Side-chain changes in an antibody Fv against a Helicobacter nucleotidyltransferase family protein

The site on this Helicobacter nucleotidyltransferase family protein posed a mixed chemical problem. Its helices placed leucine, valine and phenylalanine beside lysine and glutamate, so a binder had to cover nonpolar surface without stripping nearby charges of both water and partners. No experimental data stand behind the structures or binding outcomes described here; all are predictions.

Target sequence: MRSELYLAYQKTTKGREMTTEQNNILSYLAVLKPELEKVGVTKLGLFGSYAKGNTHHNSDIDIVYEIDFDRFKNTIGGGFKYLVFFDKLQQQIQQQFNTDVDLCDASSMPLDKKETLLQGAIYV

Starting Fv: VH: EVQLVQSGAEVKKPGSSVKVSCKASGGLFGLYAISWVRQAPGQGLEWMGGINPLYDTTNYAQKFQGRVTITADESTSTAYMELSSLRSEDTAVYYCARSFTLSDGFDIWGQGTLVTVSS VL: NFMLTQPHSVSESPGKTVTISCTRSSGSIGSSFVYWYQQRPGSAPTTVIYRDTNRPSGVPDRFSGSIDSSSNSASLTISGLKTEDEADYYCQSYDSSLDSVVFGGGTKLTVL

Predicted starting complex, target first:
């Protein structure tokens, strides 16, 4: 069932329309966000071609996150456990949309690089 | 929000087996642990075991070792608990519950599944 | 391995404060986190205290958890007691030597 949130999301900015694909991805990230926050994820968003609405058949879904690593370490664990967790998360999002996904950890990214590399990002 | 939805009530004969399912709706299946906890009529909570699919790790309470099997199917976001060689003392409500790791406490509980064992 | 002992029942009047204890039989209470669950009749448990002292979202701040190393116990305190607080309460911890979850026996709270 499409939620009231999905409909409100489509109407958040006058003069900007999102594709059905964008809305489906953002709605899914919005479901994930509270669960990821429990283990330290502080930001979660869509960027790249899917965020800009100009995808091609072979376009990857580019997802950005920021994380409080101390919180993650204290809940799930650090080191190899971090890598395994986010590899699994990437696989689950790929399965959800049957499309390749690239997860980008922007926690240490300088502000100027965020402005260029993450231009047009839509955070949930 | 994440919910754990369990299969319906079952009536079983002694000596048979039961397999209860626990489907996660929304959220992150396979990244967090799922445990099984039972409660006999008028009694307290009893942990049976749990699984963390991320590390392919399964822990069982000593009391149930050899009779309980806990599995997860990531393609359907469903965990299972199978209890064999049923006795009347196994009559209970069986809950699934989610935790971040197998050593953590639970933040989400399923609604429970009544299993009645009688001849 | 260890056990967690709770009083069988406690009762108190609306508006008052009640404390439910959870005493660990061997090893230190502080060696593992303690969790508290509320279970109303006919319902699944719900989590009211997480990792000794933290309240999950939606749990009123009149619920609090604490650890007392000297008595080797954890406590759940409910202030401003309401009739809807009438329920069974369970503490839980983890036994790393057995890789097992351990529940207390449960406490029936009656609000008179």
């Amino acid at each position: 069932m499409r939620s009231e949130l999905y409909l409100a999301y489509q109407k958040t900015t006058k003069g900007r329309e999102m594709t059905t694909e964008q809305n489906n991805i953002l709605s899914y990230l919005a479901v994930l966000k509270p669960e990821l926050e429990k283990v330290g994820v502080t930001k979660l968003g869509l960027f790249g071609s899917y965020a800009k609405g100009n995808t091609h058949h072979n376009s990857d879904i580019d997802i950005v996150y920021e994380i409080d690593f101390d919180r993650f370490k204290n809940t799930i664990g650090g080191g190899f456990k971090y890598l395994v967790f986010f590899d699994k998360l990437q696989q689950q999002i790929q399965q959800q949309f049957n499309t390749d996904v690239d997860l980008c950890d922007a926690s240490s990214m300088p502000l100027d690089k965020k402005e260029t590399l993450l231009q047009g990002a839509i955070y949930v | 929000e994440v919910q754990l939805v369990q299969s319906g009530a079952e009536v079983k004969k002694p000596g048979s087996s039961v397999k209860v399912s626990c489907k996660a709706s929304g959220g992150l299946f396979g990244l967090y642990a799922i445990s099984w906890v039972r409660q006999a009529p008028g009694q307290g909570l009893e942990w049976m075991g749990g699984i963390n699919p991320l590390y392919d790790t399964t822990n069982y309470a000593q009391k149930f070792q050899g009779r309980v099997t806990i599995t997860a199917d990531e393609s359907t976001s469903t965990a299972y608990m199978e209890l064999s060689s049923l006795r009347s003392e196994d009559t209970a409500v069986y809950y699934c519950a989610r935790s971040f790791t197998l050593s953590d406490g639970f933040d989400i509980w399923g609604q429970g599944t009544l299993v009645t064992v009688s001849s | 391995n260890f056990m967690l002992t709770q009083p069988h029942s406690v009762s108190e009047s609306p508006g008052k404060t009640v404390t439910i204890s959870c005493t660990r039989s061997s090893g230190s209470i502080g060696s593992s986190f303690v969790y508290w669950y509320q279970q109303r009749p006919g319902s699944a448990p719900t989590t009211v205290i997480y990792r000794d002292t933290n309240r999950p979202s939606g749990v009123p701040d009149r619920f609090s958890g604490s650890i007392d190393s000297s008595s080797n116990s954890a406590s759940l305190t409910i202030s401003g007691l309401k009739t809807e607080d009438e329920a069974d309460y369970y503490c839980q911890s983890y036994d790393s030597s057995l890789d097992s979850v351990v529940f207390g026996g449960g406490t029936k709270l009656t609000v008179l």

Binder residues are marked HC (heavy chain) or LC (light chain) and numbered sequentially along each chain. Each step mutated the best design so far, the incumbent, and was compared with it.

The first step made HC S99Q in CDR-H3, where the serine had no stable contact with the target. With this mutation, the Fv was predicted to bind far less readily, and the starting design was kept. The variant could not be placed reliably on the target, and the contacts did not explain the loss.

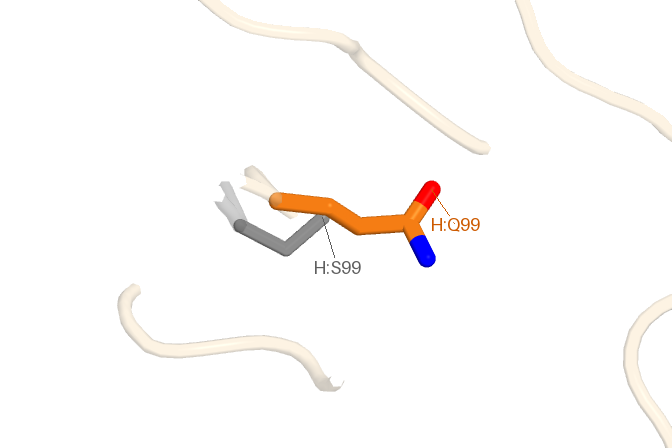
HC S99Q, with no target residue near enough to draw; close-ups show old side chains in gray, new ones in orange and target residues in blue. The close-ups each come from a single predicted structure, whose polar contacts are dashed; the description keeps to bonds found in a majority of the models.

The next step paired HC Y32W with HC T101M. The CDR-H1 tyrosine lay against target V39, I76 and F85 and hydrogen-bonded to the target E35 backbone, while the CDR-H3 threonine grazed target T75 and I76. The pair was computed to be unfavorable for binding and was dropped. No dependable pose emerged; either larger side chain may have crowded the interface.

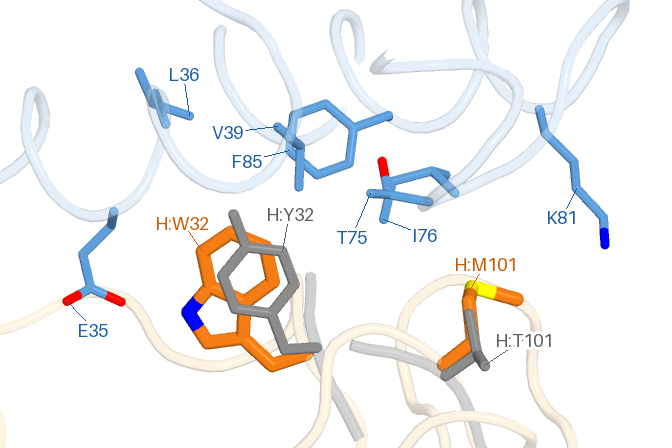
HC Y32W and T101M with target E35, V39, T75, I76 and F85.

HC Y55M was then combined with LC S96D. The CDR-H2 tyrosine rested on target K81, and the CDR-L3 serine made no lasting contact. When these mutations were modeled, the complex was stabilized, and the variant became the incumbent. HC M55 reached target F80 as well as K81, while LC D96 remained unengaged. Flexible methionine may have fitted this surface better, although its contribution was not isolated.

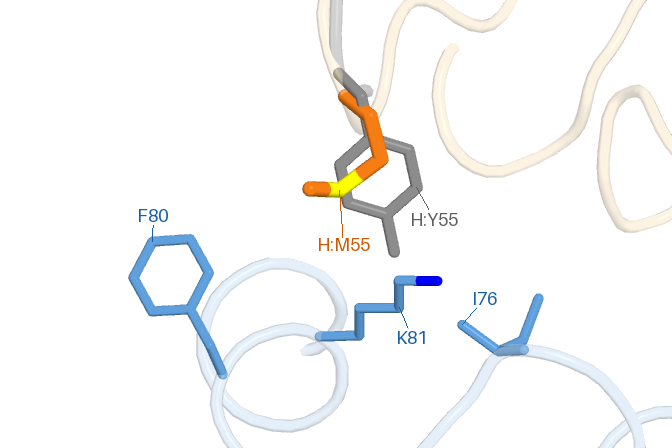
HC Y55M with target I76, F80 and K81.

HC N52D and D107E changed a noncontacting CDR-H2 asparagine and a CDR-H3 aspartate that formed a salt bridge with target K38. In the prediction, the pair helped binding, and both were carried forward. HC E107 kept the bridge and also lay against the lysine, whereas HC D52 found no partner. Glutamate's extra reach was a plausible cause, but either mutation could have contributed.

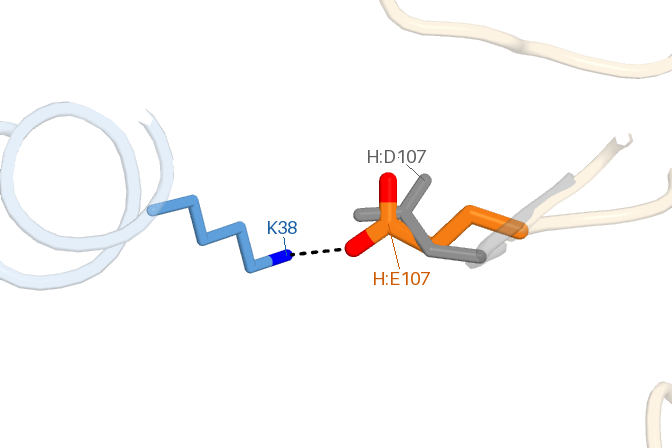
HC D107E with target K38.

HC L28Y and G30Y followed in CDR-H1, where the leucine contacted target L32 and E35 and the glycine brushed target K88 and Q92. Of the two designs, the incumbent was by far the better predicted binder and was retained. HC Y28 met target L36, F85, K88, L89 and Q92 and made new hydrogen bonds, and HC Y30 met target K88. However, HC L31 lost target K88 and L89, and HC Y32 lost its hydrogen bond. The rings apparently gained contacts by disturbing their neighbors.

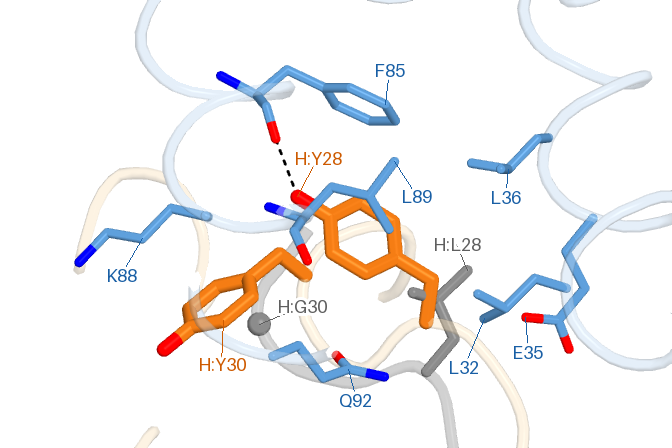
HC L28Y and G30Y with target L32, E35, L36, F85, K88, L89 and Q92.

In the same loop, HC G26S and L28H replaced a glycine that skimmed target V31 and the leucine against target L32 and E35. The resulting Fv was predicted to be a much looser binder than the incumbent and was discarded. Its pose was uncertain. A polar histidine beside nonpolar surface, or the loss of glycine's backbone freedom, could have been responsible.

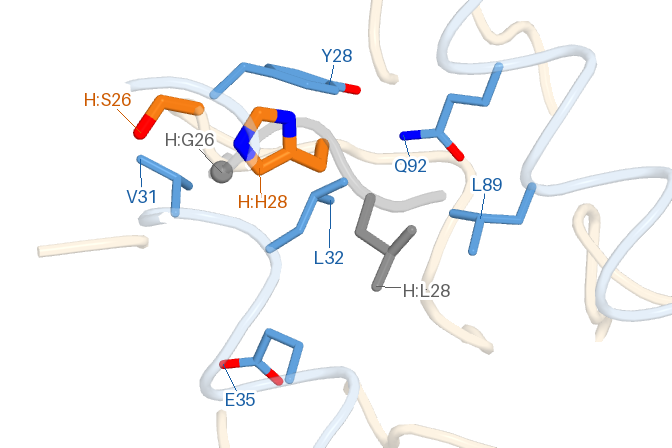
HC G26S and L28H with target Y28, V31, L32 and E35.

HC Y32L, made alone, removed the ring that lay against target V39, I76 and F85 and the hydroxyl available to the target E35 backbone. The Fv was now predicted to bind more readily and became the incumbent. HC L32 only grazed target I76 and F85, but HC F100 gained contact with target I76. A backbone hydrogen bond to target Q92 passed from HC F29 to G27, and HC L28 lost target L32. Possibly the tyrosine's hydrogen bond had not repaid the cost of accommodating it in a largely nonpolar patch.

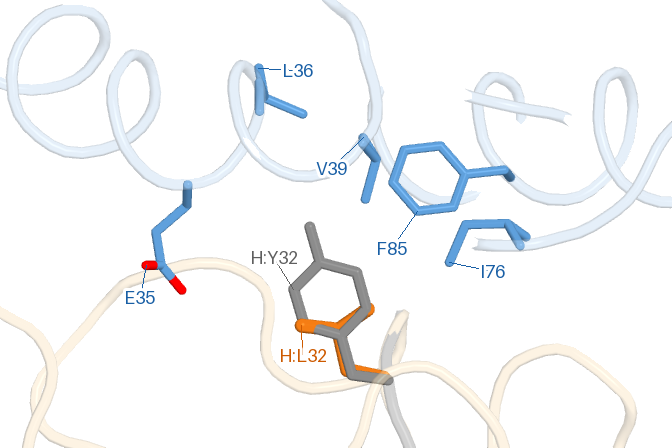
HC Y32L with target E35, L36, V39, I76 and F85.

HC F100P replaced the CDR-H3 phenylalanine that covered target K38, V39 and I76. Its computed effect on binding was strongly unfavorable, and the incumbent stood. Proline made only marginal contact with target T75 and I76. It probably left nonpolar surface uncovered and may also have constrained the loop.

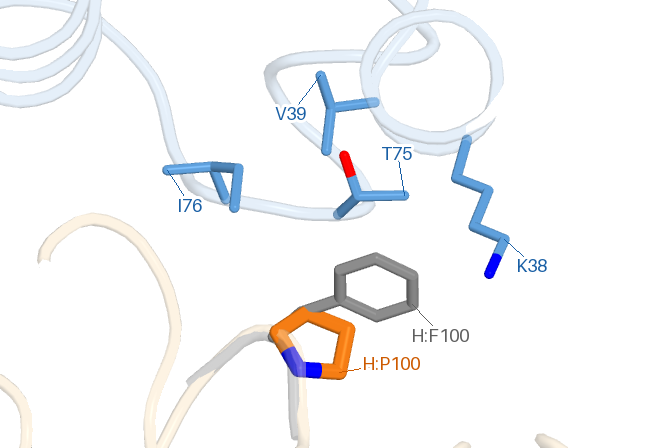
HC F100P with target K38, V39, T75 and I76.

HC L32F put a ring back where leucine lightly touched target I76 and F85. When it was modeled, the stability of the complex was essentially unaffected, so leucine stayed. HC F32 settled against target V39, I76 and F85 without net benefit. Because phenylalanine matched leucine, the earlier drawback of tyrosine more likely lay in its hydroxyl than in its ring.

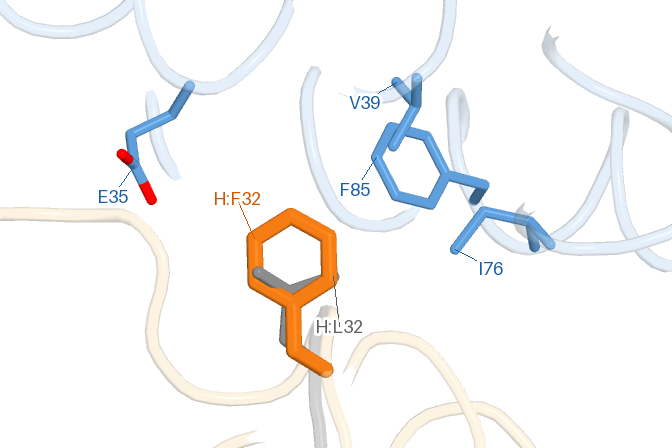
HC L32F with target E35, V39, I76 and F85.

HC L32I and LC R51L altered that same leucine and a CDR-L2 arginine that hydrogen-bonded to the target N74 backbone. In the prediction, the pair hurt binding, and neither was kept. LC L51 had no stable contact, and HC I32 merely brushed target I76, while its loop made new contacts with target K88 and Q92. Losing the arginine's hydrogen bond was a likely cost, although isoleucine's branching could also have mattered.

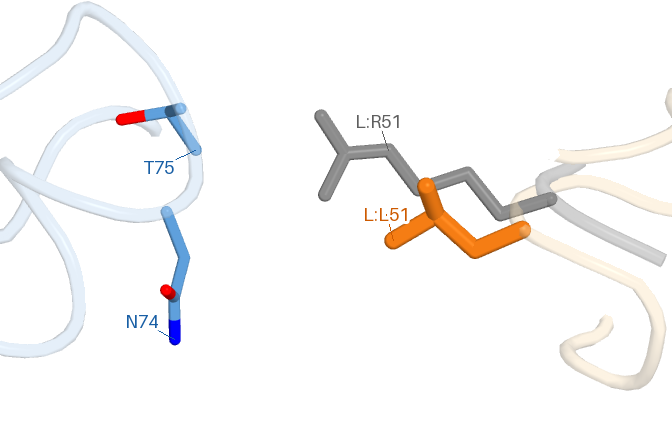
LC R51L with target N74 and T75.

HC F29L and L54W changed a CDR-H1 phenylalanine at the edge of target Q92 and a CDR-H2 leucine seated on target V84 and F85. Between variant and incumbent, the better predicted binder by a wide margin was the incumbent, which remained. No reliable complex was obtained. Tryptophan may have been too bulky against the helix, or the phenylalanine may have supported its own loop.

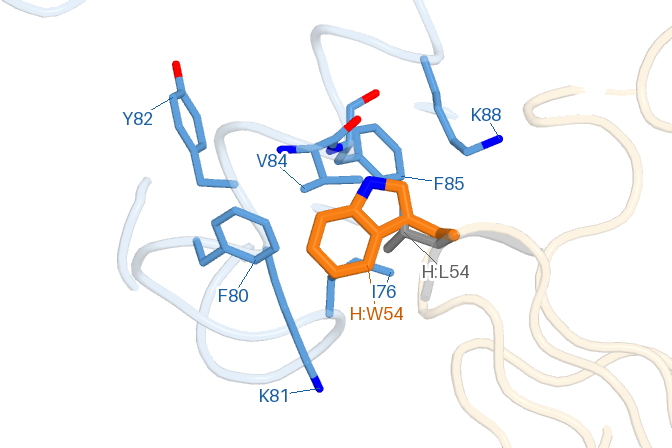
HC L54W, laid onto the earlier design's pose, with target F80, K81, V84, F85 and K88.

HC P53L was next introduced with HC S99Q. The CDR-H2 proline just reached target K88, and the serine still lacked a steady contact. The resulting Fv was predicted to be a tighter binder than the incumbent and replaced it. The backbones of HC L53 and G30 both hydrogen-bonded to target K88, while HC Q99 stayed unengaged. Removing proline may have let the backbone adjust around the lysine. HC S99Q had fared badly alone in the starting design, and the contacts did not show why it was now tolerated.

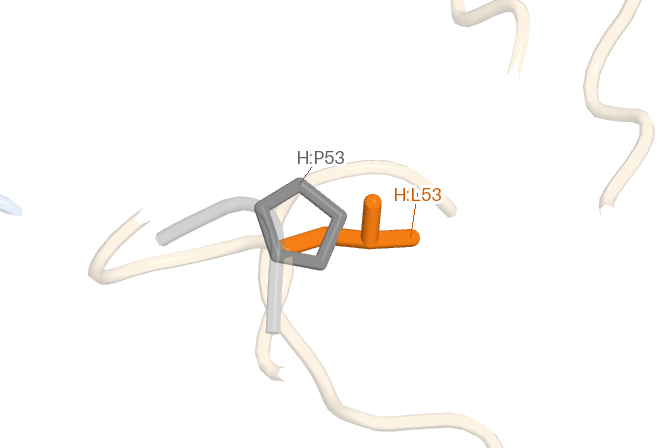
HC P53L, with no target residue near enough to draw.

HC L28I and E107R replaced the leucine now against target E35 and L36 and the glutamate bridged to target K38. With these mutations, the Fv was predicted to bind far less readily, and both were dropped. HC I28 added contact with target F85, but HC R107 had no partner and HC G30 lost its bond to target K88. Reversing the charge beside a lysine was the likeliest cause, though it was not tested alone.

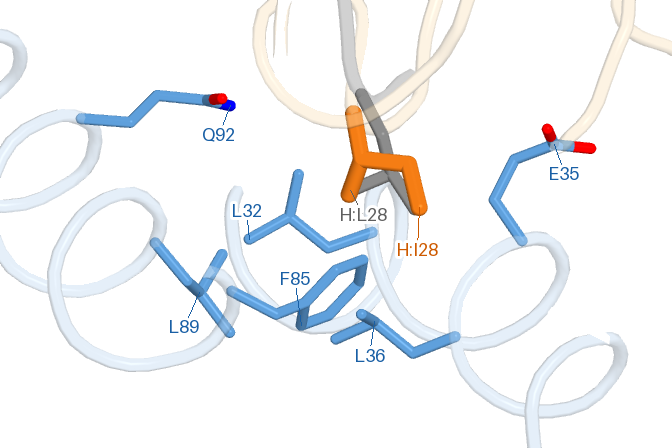
HC L28I with target L32, E35, L36 and F85.

HC D52N and E107D restored the starting residues in place of the noncontacting aspartate and the glutamate paired with target K38. The computed effect on binding was strongly unfavorable, leaving the incumbent unchanged. HC D107 still formed the salt bridge and HC N52 remained unengaged, but HC F100 lost target T75. This agreed with the pair's earlier gain, although so small a contact change did not explain the size of the loss.

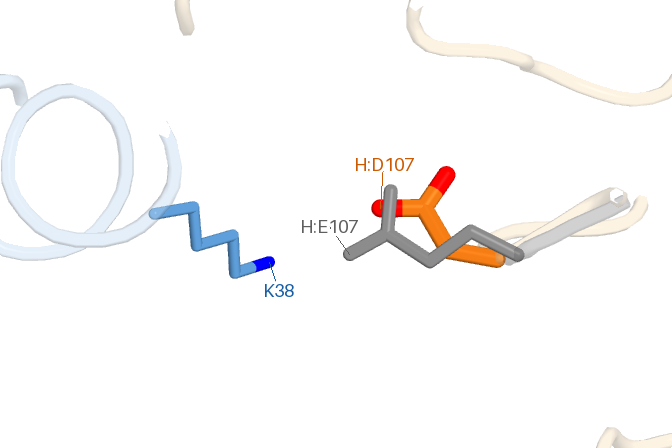
HC E107D with target K38.

The best design overall carried HC Y32L, N52D, P53L, Y55M, S99Q and D107E with LC S96D. It was predicted to bind far better than the starting Fv, with a confidently modeled interface.

Final Fv: VH: EVQLVQSGAEVKKPGSSVKVSCKASGGLFGLLAISWVRQAPGQGLEWMGGIDLLMDTTNYAQKFQGRVTITADESTSTAYMELSSLRSEDTAVYYCARQFTLSDGFEIWGQGTLVTVSS VL: NFMLTQPHSVSESPGKTVTISCTRSSGSIGSSFVYWYQQRPGSAPTTVIYRDTNRPSGVPDRFSGSIDSSSNSASLTISGLKTEDEADYYCQSYDDSLDSVVFGGGTKLTVL

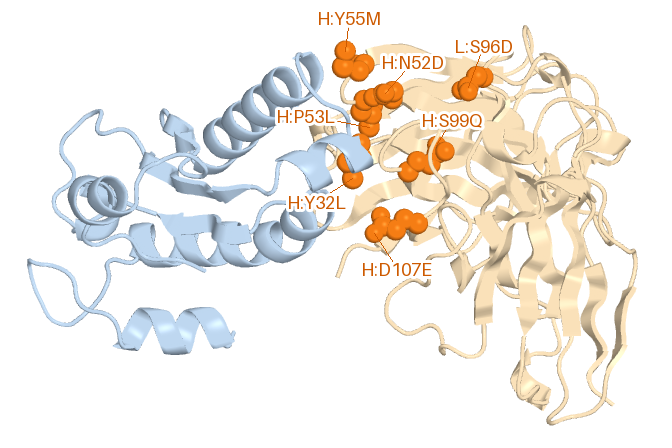
The final complex, with the target in pale blue, the binder in pale orange and side chains that differ from the start as orange spheres.

The predictions favored a nonpolar, heavy-chain interface with matched polar partners. Aromatic HC F100 covered target K38, V39, T75 and I76. Leucines at HC 28, 31 and 54 together covered target L36, V84, F85 and L89, and flexible HC M55 met target F80 and K81. At HC 32, leucine or phenylalanine was preferred to tyrosine. Among polar contacts, the favored design paired target K38 with HC E107 (selected together with HC D52), target E35 with HC R98, and the target N74 backbone with LC R51. Target K88 was held by HC E74 and the backbones of HC G30 and L53. The roles of HC L31, E74 and R98 rested on modeled contacts alone.

The predictions disfavored proline at HC 100 and, with the caveat that these came in paired mutations, replacement of HC L28, tryptophan at HC 32 or 54, a positive charge at HC 107 and removal of LC R51. They did not reliably reward extra contacts, particularly when existing ones were displaced.